# Tuning a minibinder against the FdxN element excision controlling factor protein

A phenylalanine juts from a strand of the target, the FdxN element excision controlling factor protein of Cyanobacteriota, offering an aromatic surface in a site that also includes acidic loops and a helix. All structures and binding outcomes here are computed predictions, with no experimental measurements behind them.

Target sequence: MDRVSEYRQIICQFLKDFSKDDPDARLIFDKERDRYLVLHSGWRNDYRFYGCAIHLDLIDGKVWIQQNSTEVMVDRDLEKLGVSPKDIILGFRSPEVRERLAALR

Starting minibinder, 66 residues: DFNKTYKLKVRPFKSHGRNYYYVDVYDGDKHLRQDLFEASSLERMVAYYRELELVGYTVELVEVLQ

Folding the sequences together gives this model.
Amino acid sequence: MDRVSEYRQIICQFLKDFSKDDPDARLIFDKERDRYLVLHSGWRNDYRFYGCAIHLDLIDGKVWIQQNSTEVMVDRDLEKLGVSPKDIILGFRSPEVRERLAALR
Amino acid sequence: DFNKTYKLKVRPFKSHGRNYYYVDVYDGDKHLRQDLFEASSLERMVAYYRELELVGYTVELVEVLQ
């Protein structure tokens, strides 16, 4: 199995596991364009809540974390599952912030 | 070198036993974004935003509504 196919499997399983037993989670997998999302969506009485919990793109062999609105350390969990650290991009941070964070390791 | 301050205004709520937070993020008086954040506690939610302090930001929790 090539690296891109392996990363696709990791992403899908990670998001399925994250959303397991969560009535407010909505999984959206676009395998044609390699866009993978979990939304949180529901109602509290008459109050609608709606937002992206995690958004991962697979672009040119790299996993872009485009959004993380959870306490989960998505980059660390993806590394544990077999995504090379060099292939993980913190898309939710500006390029300058990404560079500064990388310098700290 | 960088001295940027982000202020957080937070509205907690629960759904199906999970803790959610609408987090409004400000740079001074400028509203930058609103996030729907899920975390086991307020402290763990704030810790996510405070990762930016590693690179020179200041993150202040200025308001918790309700």

That phenylalanine is target F49, and the binder's strands gather around it. The binder's third strand also pairs with the backbone of target S69 and E71, while its helix and the following loop reach target F92, R93 and the helix beyond them. Each round makes one replacement in the current lead, the best design so far.

## Round 1: F13L

Is binding impaired by F13L, in the binder's first strand?

Result: Yes, predicted binding is severely impaired. Binder F13 rests against target R44 and F49, whereas leucine reaches only F49, and binder H16 also loses its hydrogen bond to target D24. A flat ring probably spans the arginine and phenylalanine better than a small branched chain. F13 stays.

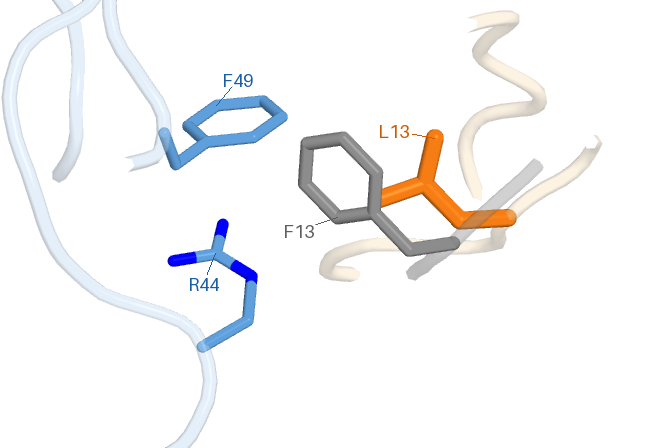
F13L beside target R44 and F49, with the old side chain gray, the new one orange and target residues blue. In every panel, a dashed line is a polar contact in that particular model; some don't hold up in repeat predictions, and the text doesn't count them.

## Round 2: E38Q

In which direction, if any, does E38Q in the third strand move binding?

Result: Upward: predicted binding improves, and Q38 joins the current lead. Both residues touch target H40 and form backbone hydrogen bonds with target S69 and E71, so the contacts do not explain the gain. Removing a negative charge near the target's acidic loops may ease repulsion.

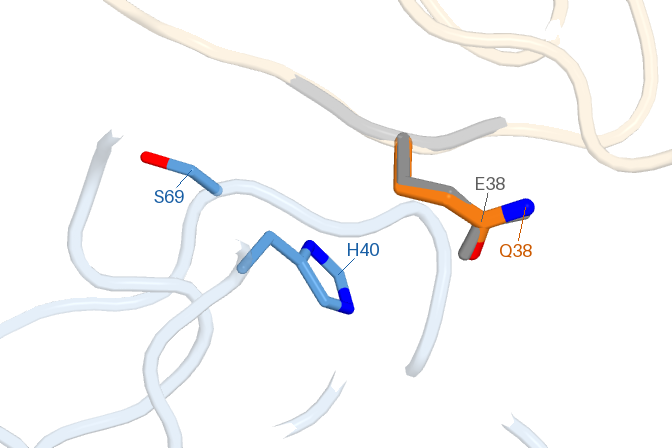
E38Q with target H40 and S69.

## Round 3: Y22K

Plainly, does Y22K in the second strand help or harm binding?

Result: It harms predicted binding greatly and is discarded. Binder Y22 lies against target Y47 and F49 and hydrogen-bonds to the backbone of target R48 and Y50. The lysine variant cannot be placed reliably, so its contacts are unknown, but a charge may be unwelcome on this aromatic patch.

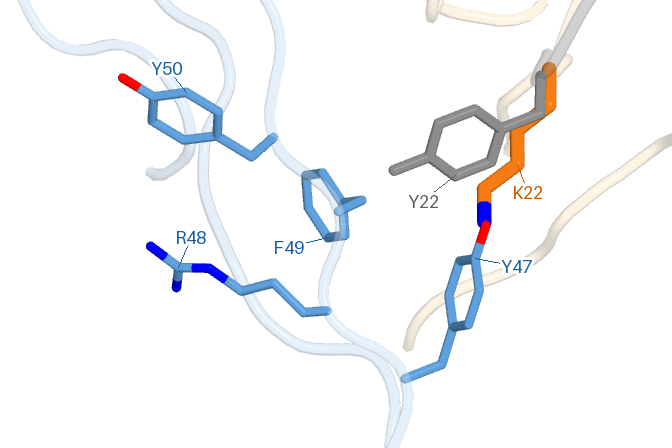
Y22K laid onto the earlier design's pose, with target Y47, R48, F49 and Y50.

## Round 4: Q38T

How does Q38T stack up against the current lead?

Result: Far behind it in predicted binding, so Q38 stays. Glutamine touches target H40 and pairs through its backbone with target S69 and E71, while threonine only grazes the latter two. Threonine usually suits strands, but here its short, branched side chain may disturb the pairing.

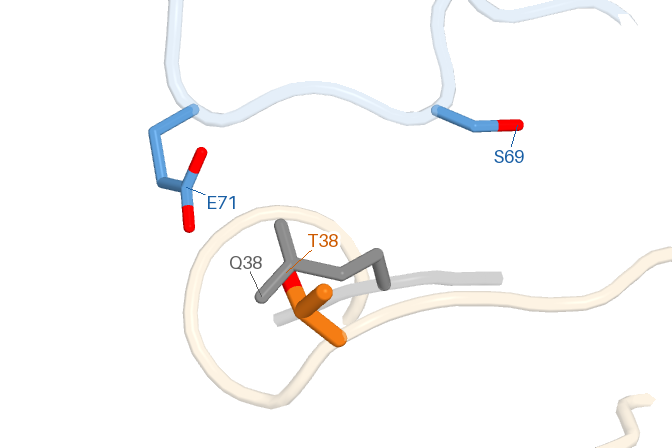
Q38T with target S69 and E71, the old binder laid onto the new pose.

## Round 5: L52E

What effect does L52E, in the binder's helix, have on affinity?

Result: Predicted affinity increases, and E52 is carried forward with Q38. Leucine contacts target R93 and V97; glutamate instead lies against target M73 and F92 and makes a backbone hydrogen bond to R93.

Nearby, binder K4 gains a salt bridge with target E96, binder E53 meets target F92, and binder G56 gains a backbone hydrogen bond to target R100, although binder E51 loses its salt bridge with target R93. The benefit may come from this whole region settling differently.

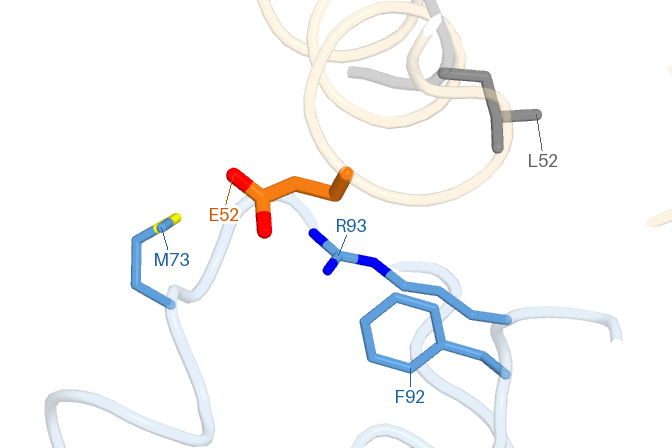
L52E with target M73, F92 and R93, the old binder laid onto the new pose.

## Round 6: Y48H

Would passing over Y48H, also in the helix, mean missing a better binder?

Result: No, it is predicted to bind about the same, and Y48 stays. Either ring touches target N68 and F92 and hydrogen-bonds to the N68 backbone, suggesting that a smaller polar ring can do this job.

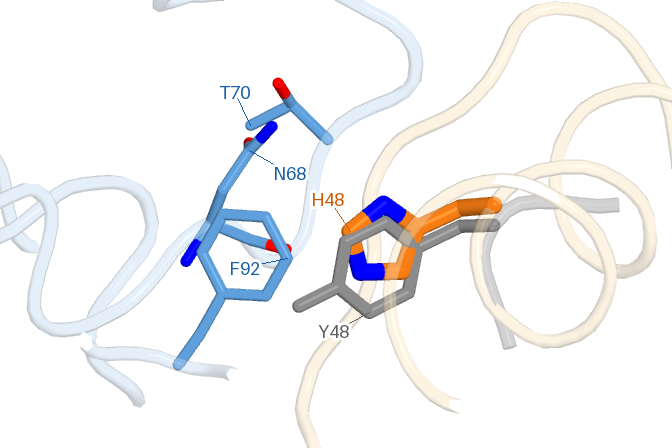
Y48H with target N68, T70 and F92.

## Round 7: Q38K

Does Q38K impair binding?

Result: No, predicted binding is preserved, and the lead keeps Q38. Lysine retains the contact with target H40 and the backbone pairing, and adds a salt bridge to target D22 without evident benefit. Position 38 seems to favor a long side chain that is not negatively charged.

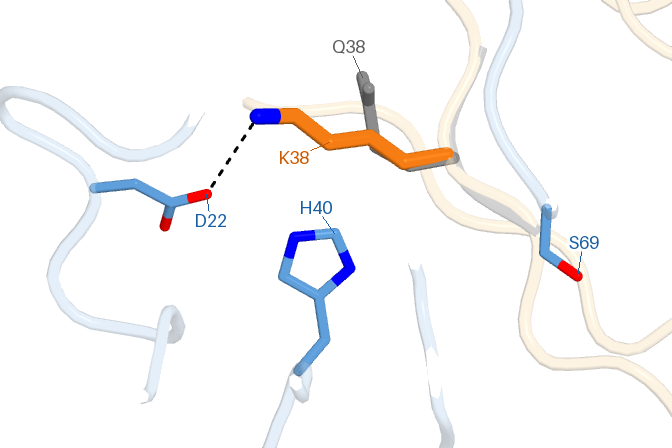
Q38K with target D22, H40 and S69.

## Round 8: F2E

Which way does binding move with F2E, in the binder's opening loop?

Result: Predicted binding shifts in neither direction, so F2 remains. The phenylalanine leans on target R100, while glutamate finds no lasting partner. The salt bridge from binder K4 to target E96 also disappears, suggesting that neither contact is essential.

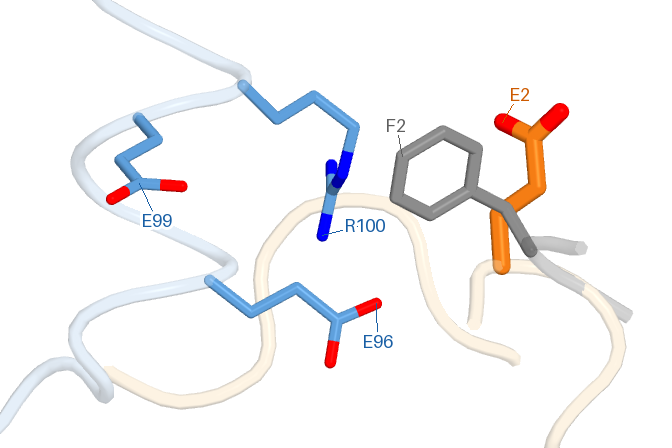
F2E with target E96, E99 and R100.

## Round 9: F13Y

Does F13Y help binding or harm it?

Result: It harms predicted binding, and F13 stays. Tyrosine touches target R44 and F49 just as phenylalanine does, though binder Y22 slips off target F49 and binder L36 off target H40. The added hydroxyl may be awkward to accommodate. Together with F13L, this suggests a preference for a plain aromatic ring.

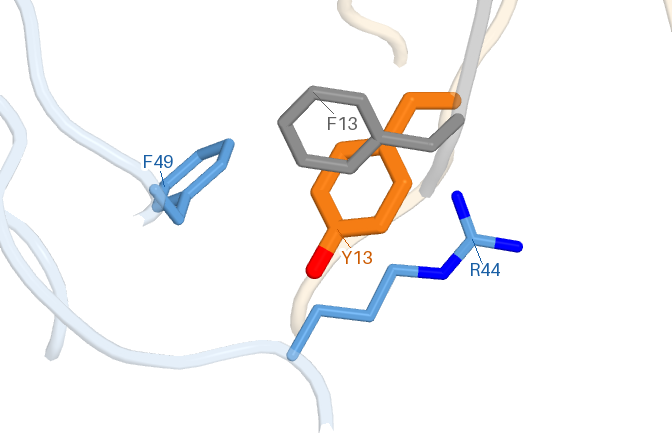
F13Y with target R44 and F49.

## Round 10: Y22L

Where does Y22L stand relative to the current lead?

Result: Roughly level in predicted binding, so Y22 is kept. Leucine gives up tyrosine's contact with target F49 and its hydrogen bond to the target Y50 backbone, settling against target Y47 instead. Set beside Y22K, this implies that hydrophobic contact matters more here than the hydrogen bond.

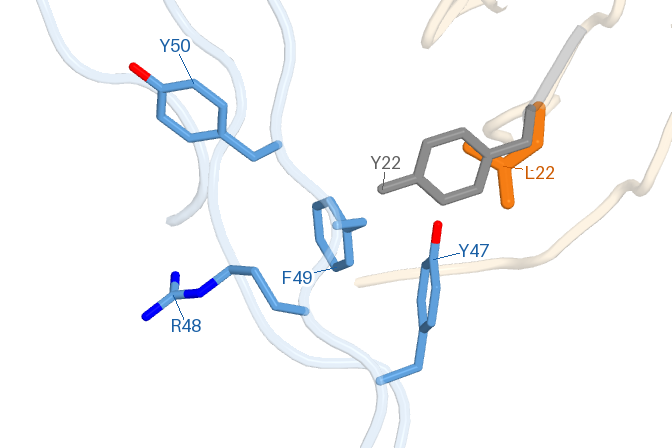
Y22L with target Y47, R48, F49 and Y50.

## Round 11: H16D

How does H16D, in the loop between the first two strands, affect affinity?

Result: It has no discernible effect on predicted affinity and is not adopted. Aspartate stays against target P23 but lacks histidine's hydrogen bond to target D24. That bond may be worth little, since water can satisfy exposed polar groups.

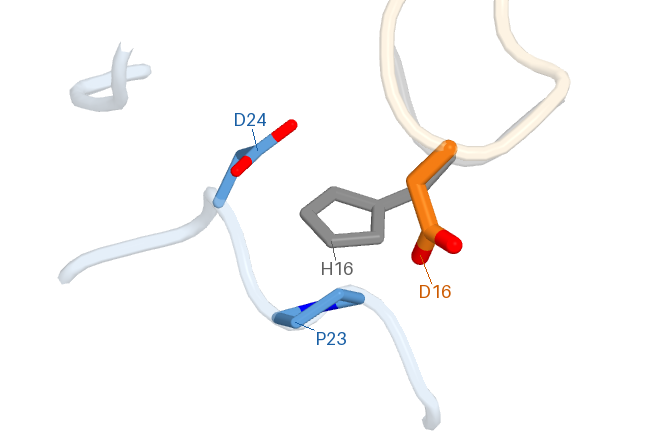
H16D with target P23 and D24.

## Round 12: S15R

If S15R, in the first strand, were left off the panel, would a better binder be lost?

Result: No, modelled binding is about the same, and S15 stays. Serine hydrogen-bonds to target D24 and touches target F49. Arginine keeps the F49 contact, forms a salt bridge with D24 and bonds to the target W43 backbone. Binder Y22 meanwhile loses touch with F49, which, along with the cost of ordering a flexible arginine, may offset the gains.

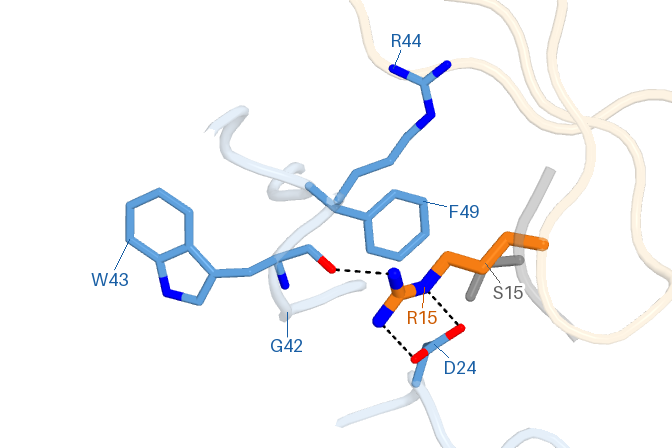
S15R with target D24, G42, W43, R44 and F49.

## Round 13: V55N

Is binding impaired by V55N, in the loop after the helix?

Result: Yes, predicted binding falls sharply, so V55 is retained. Valine nestles against target L101, whereas asparagine merely brushes target R93. Binder Y48 also rearranges, losing its bond to the target N68 backbone. A polar amide is probably a poor substitute at this hydrophobic contact.

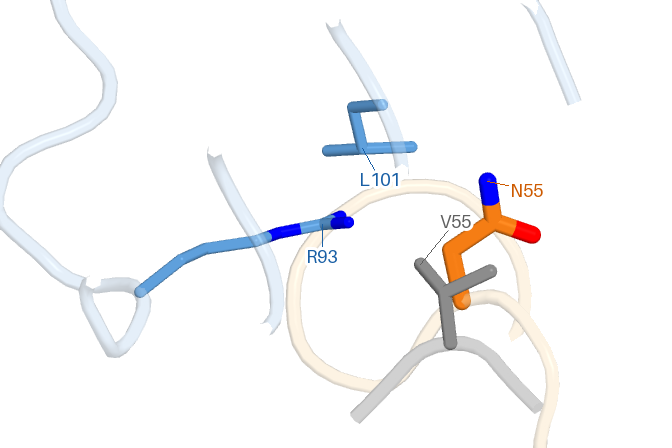
V55N with target R93 and L101.

## Round 14: D35E

Does D35E, in the third strand, send binding up or down?

Result: There is no directional change in the prediction, and D35 stays. Aspartate scarcely reaches target Q67 and S69, while the longer glutamate hydrogen-bonds to Q67. The new bond may only repay the cost of displacing water.

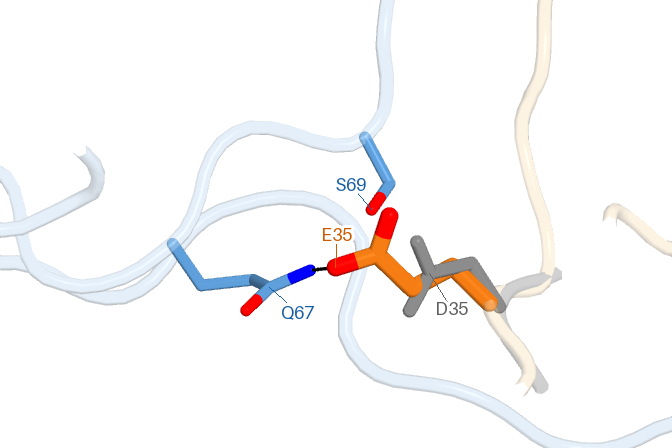
D35E with target Q67 and S69.

## Round 15: F2L

Put simply, is F2L a help or a hindrance to binding?

Result: Neither, really, as far as predicted binding goes, so F2 remains. Leucine takes over the ring's contact with target R100. With glutamate also tolerated, position 2 appears to contribute little.

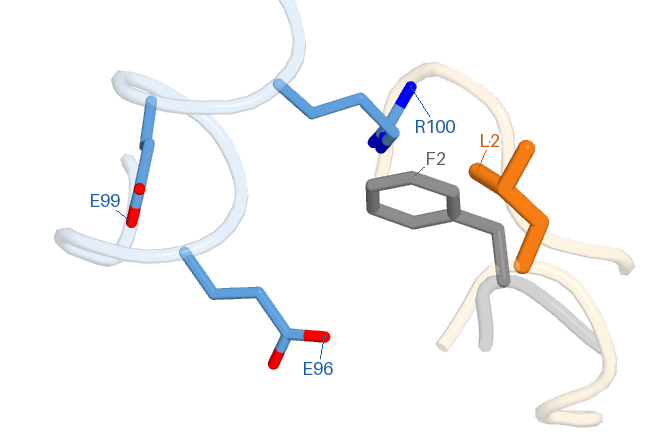
F2L with target E96, E99 and R100.

## Round 16: E53Y

How does E53Y, in the helix, compare with the current lead?

Result: It falls behind in predicted binding, and E53 stays. Both residues touch target F92, but with tyrosine present binder Y48 loses its own contact with F92, and binder K4 and Y57 lose contacts with target E96. The bulky ring may displace interactions already in place.

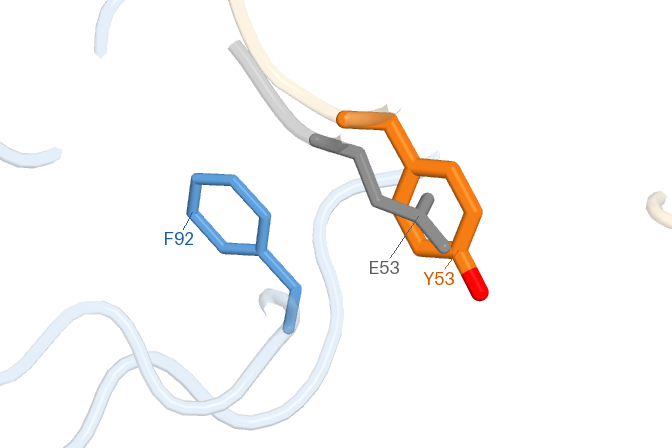
E53Y with target F92.

## Round 17: Y20L

What does Y20L, in the second strand, do to affinity?

Result: Computed affinity shows no discernible change, so Y20 is kept. Tyrosine sits against target H40, while leucine meets target F49 and binder Q38 gains a hydrogen bond to H40. These gains may balance the lost ring contact and the looser fit of binder Y57 against target E96 and R100.

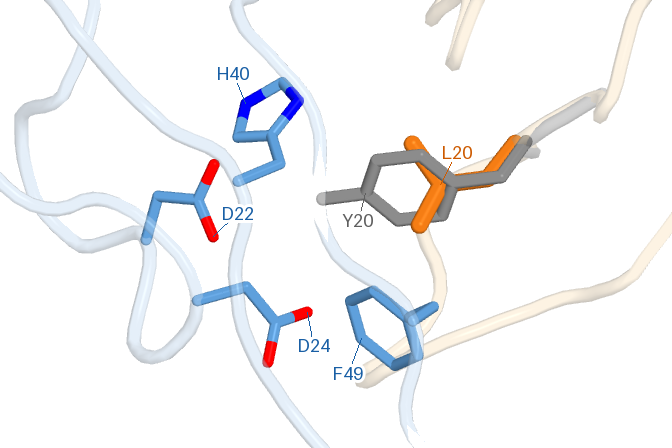
Y20L with target D22, D24, H40 and F49.

## Round 18: A39Y

Would skipping A39Y, in the third strand, mean overlooking a better binder?

Result: No, predicted binding declines, and A39 stays. Alanine touches target E71; tyrosine also reaches target T70 and hydrogen-bonds to its backbone. However, binder L36 pulls away from target H40 and F49, so the extra bulk may unseat another part of the strand.

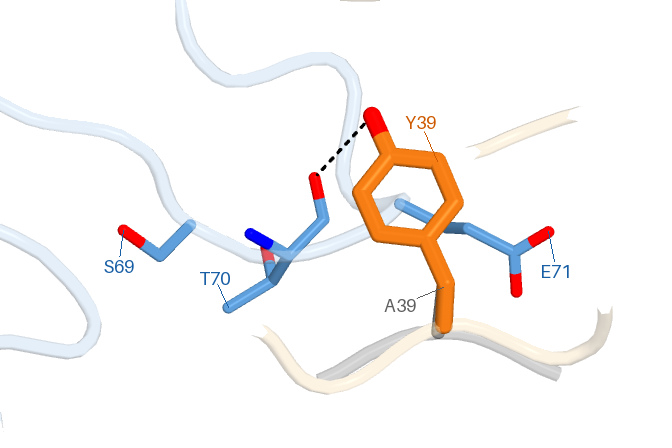
A39Y with target S69, T70 and E71.

## What this target wants from a binder

The best design overall carries E38Q and L52E. It is predicted to bind far better than the start, and its interface is modelled with confidence.

Final sequence: DFNKTYKLKVRPFKSHGRNYYYVDVYDGDKHLRQDLFQASSLERMVAYYREEELVGYTVELVEVLQ

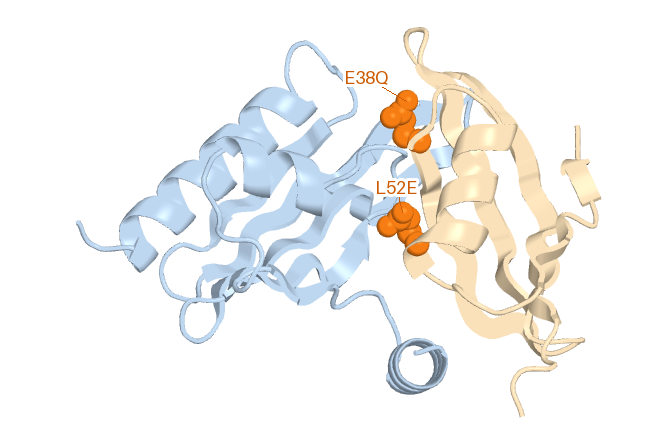
The final complex, with the target pale blue, the binder pale orange and the side chains changed by E38Q and L52E as orange spheres.

The predictions favor a hydrophobic cover over the patch around target F49, with phenylalanine at binder position 13, tyrosine or leucine at 20 and 22, and binder L36 left in contact. Along target S69 to E71, they favor backbone pairing supported by a long, non-acidic side chain at binder position 38, glutamine or lysine, beside a small alanine at 39.

Around target F92, they favor a hydrogen-bonding ring at binder position 48 and glutamate at 52, with binder V55 supplying a nonpolar partner for target L101. Binder positions 2, 15, 16 and 35 tolerate the replacements tried, and an extra hydrogen bond or salt bridge does not by itself promise better predicted binding.

The binder changes they argue against are leucine or tyrosine at 13, lysine at 22, threonine at 38, a polar amide at 55, and a bulky tyrosine at 39 or 53.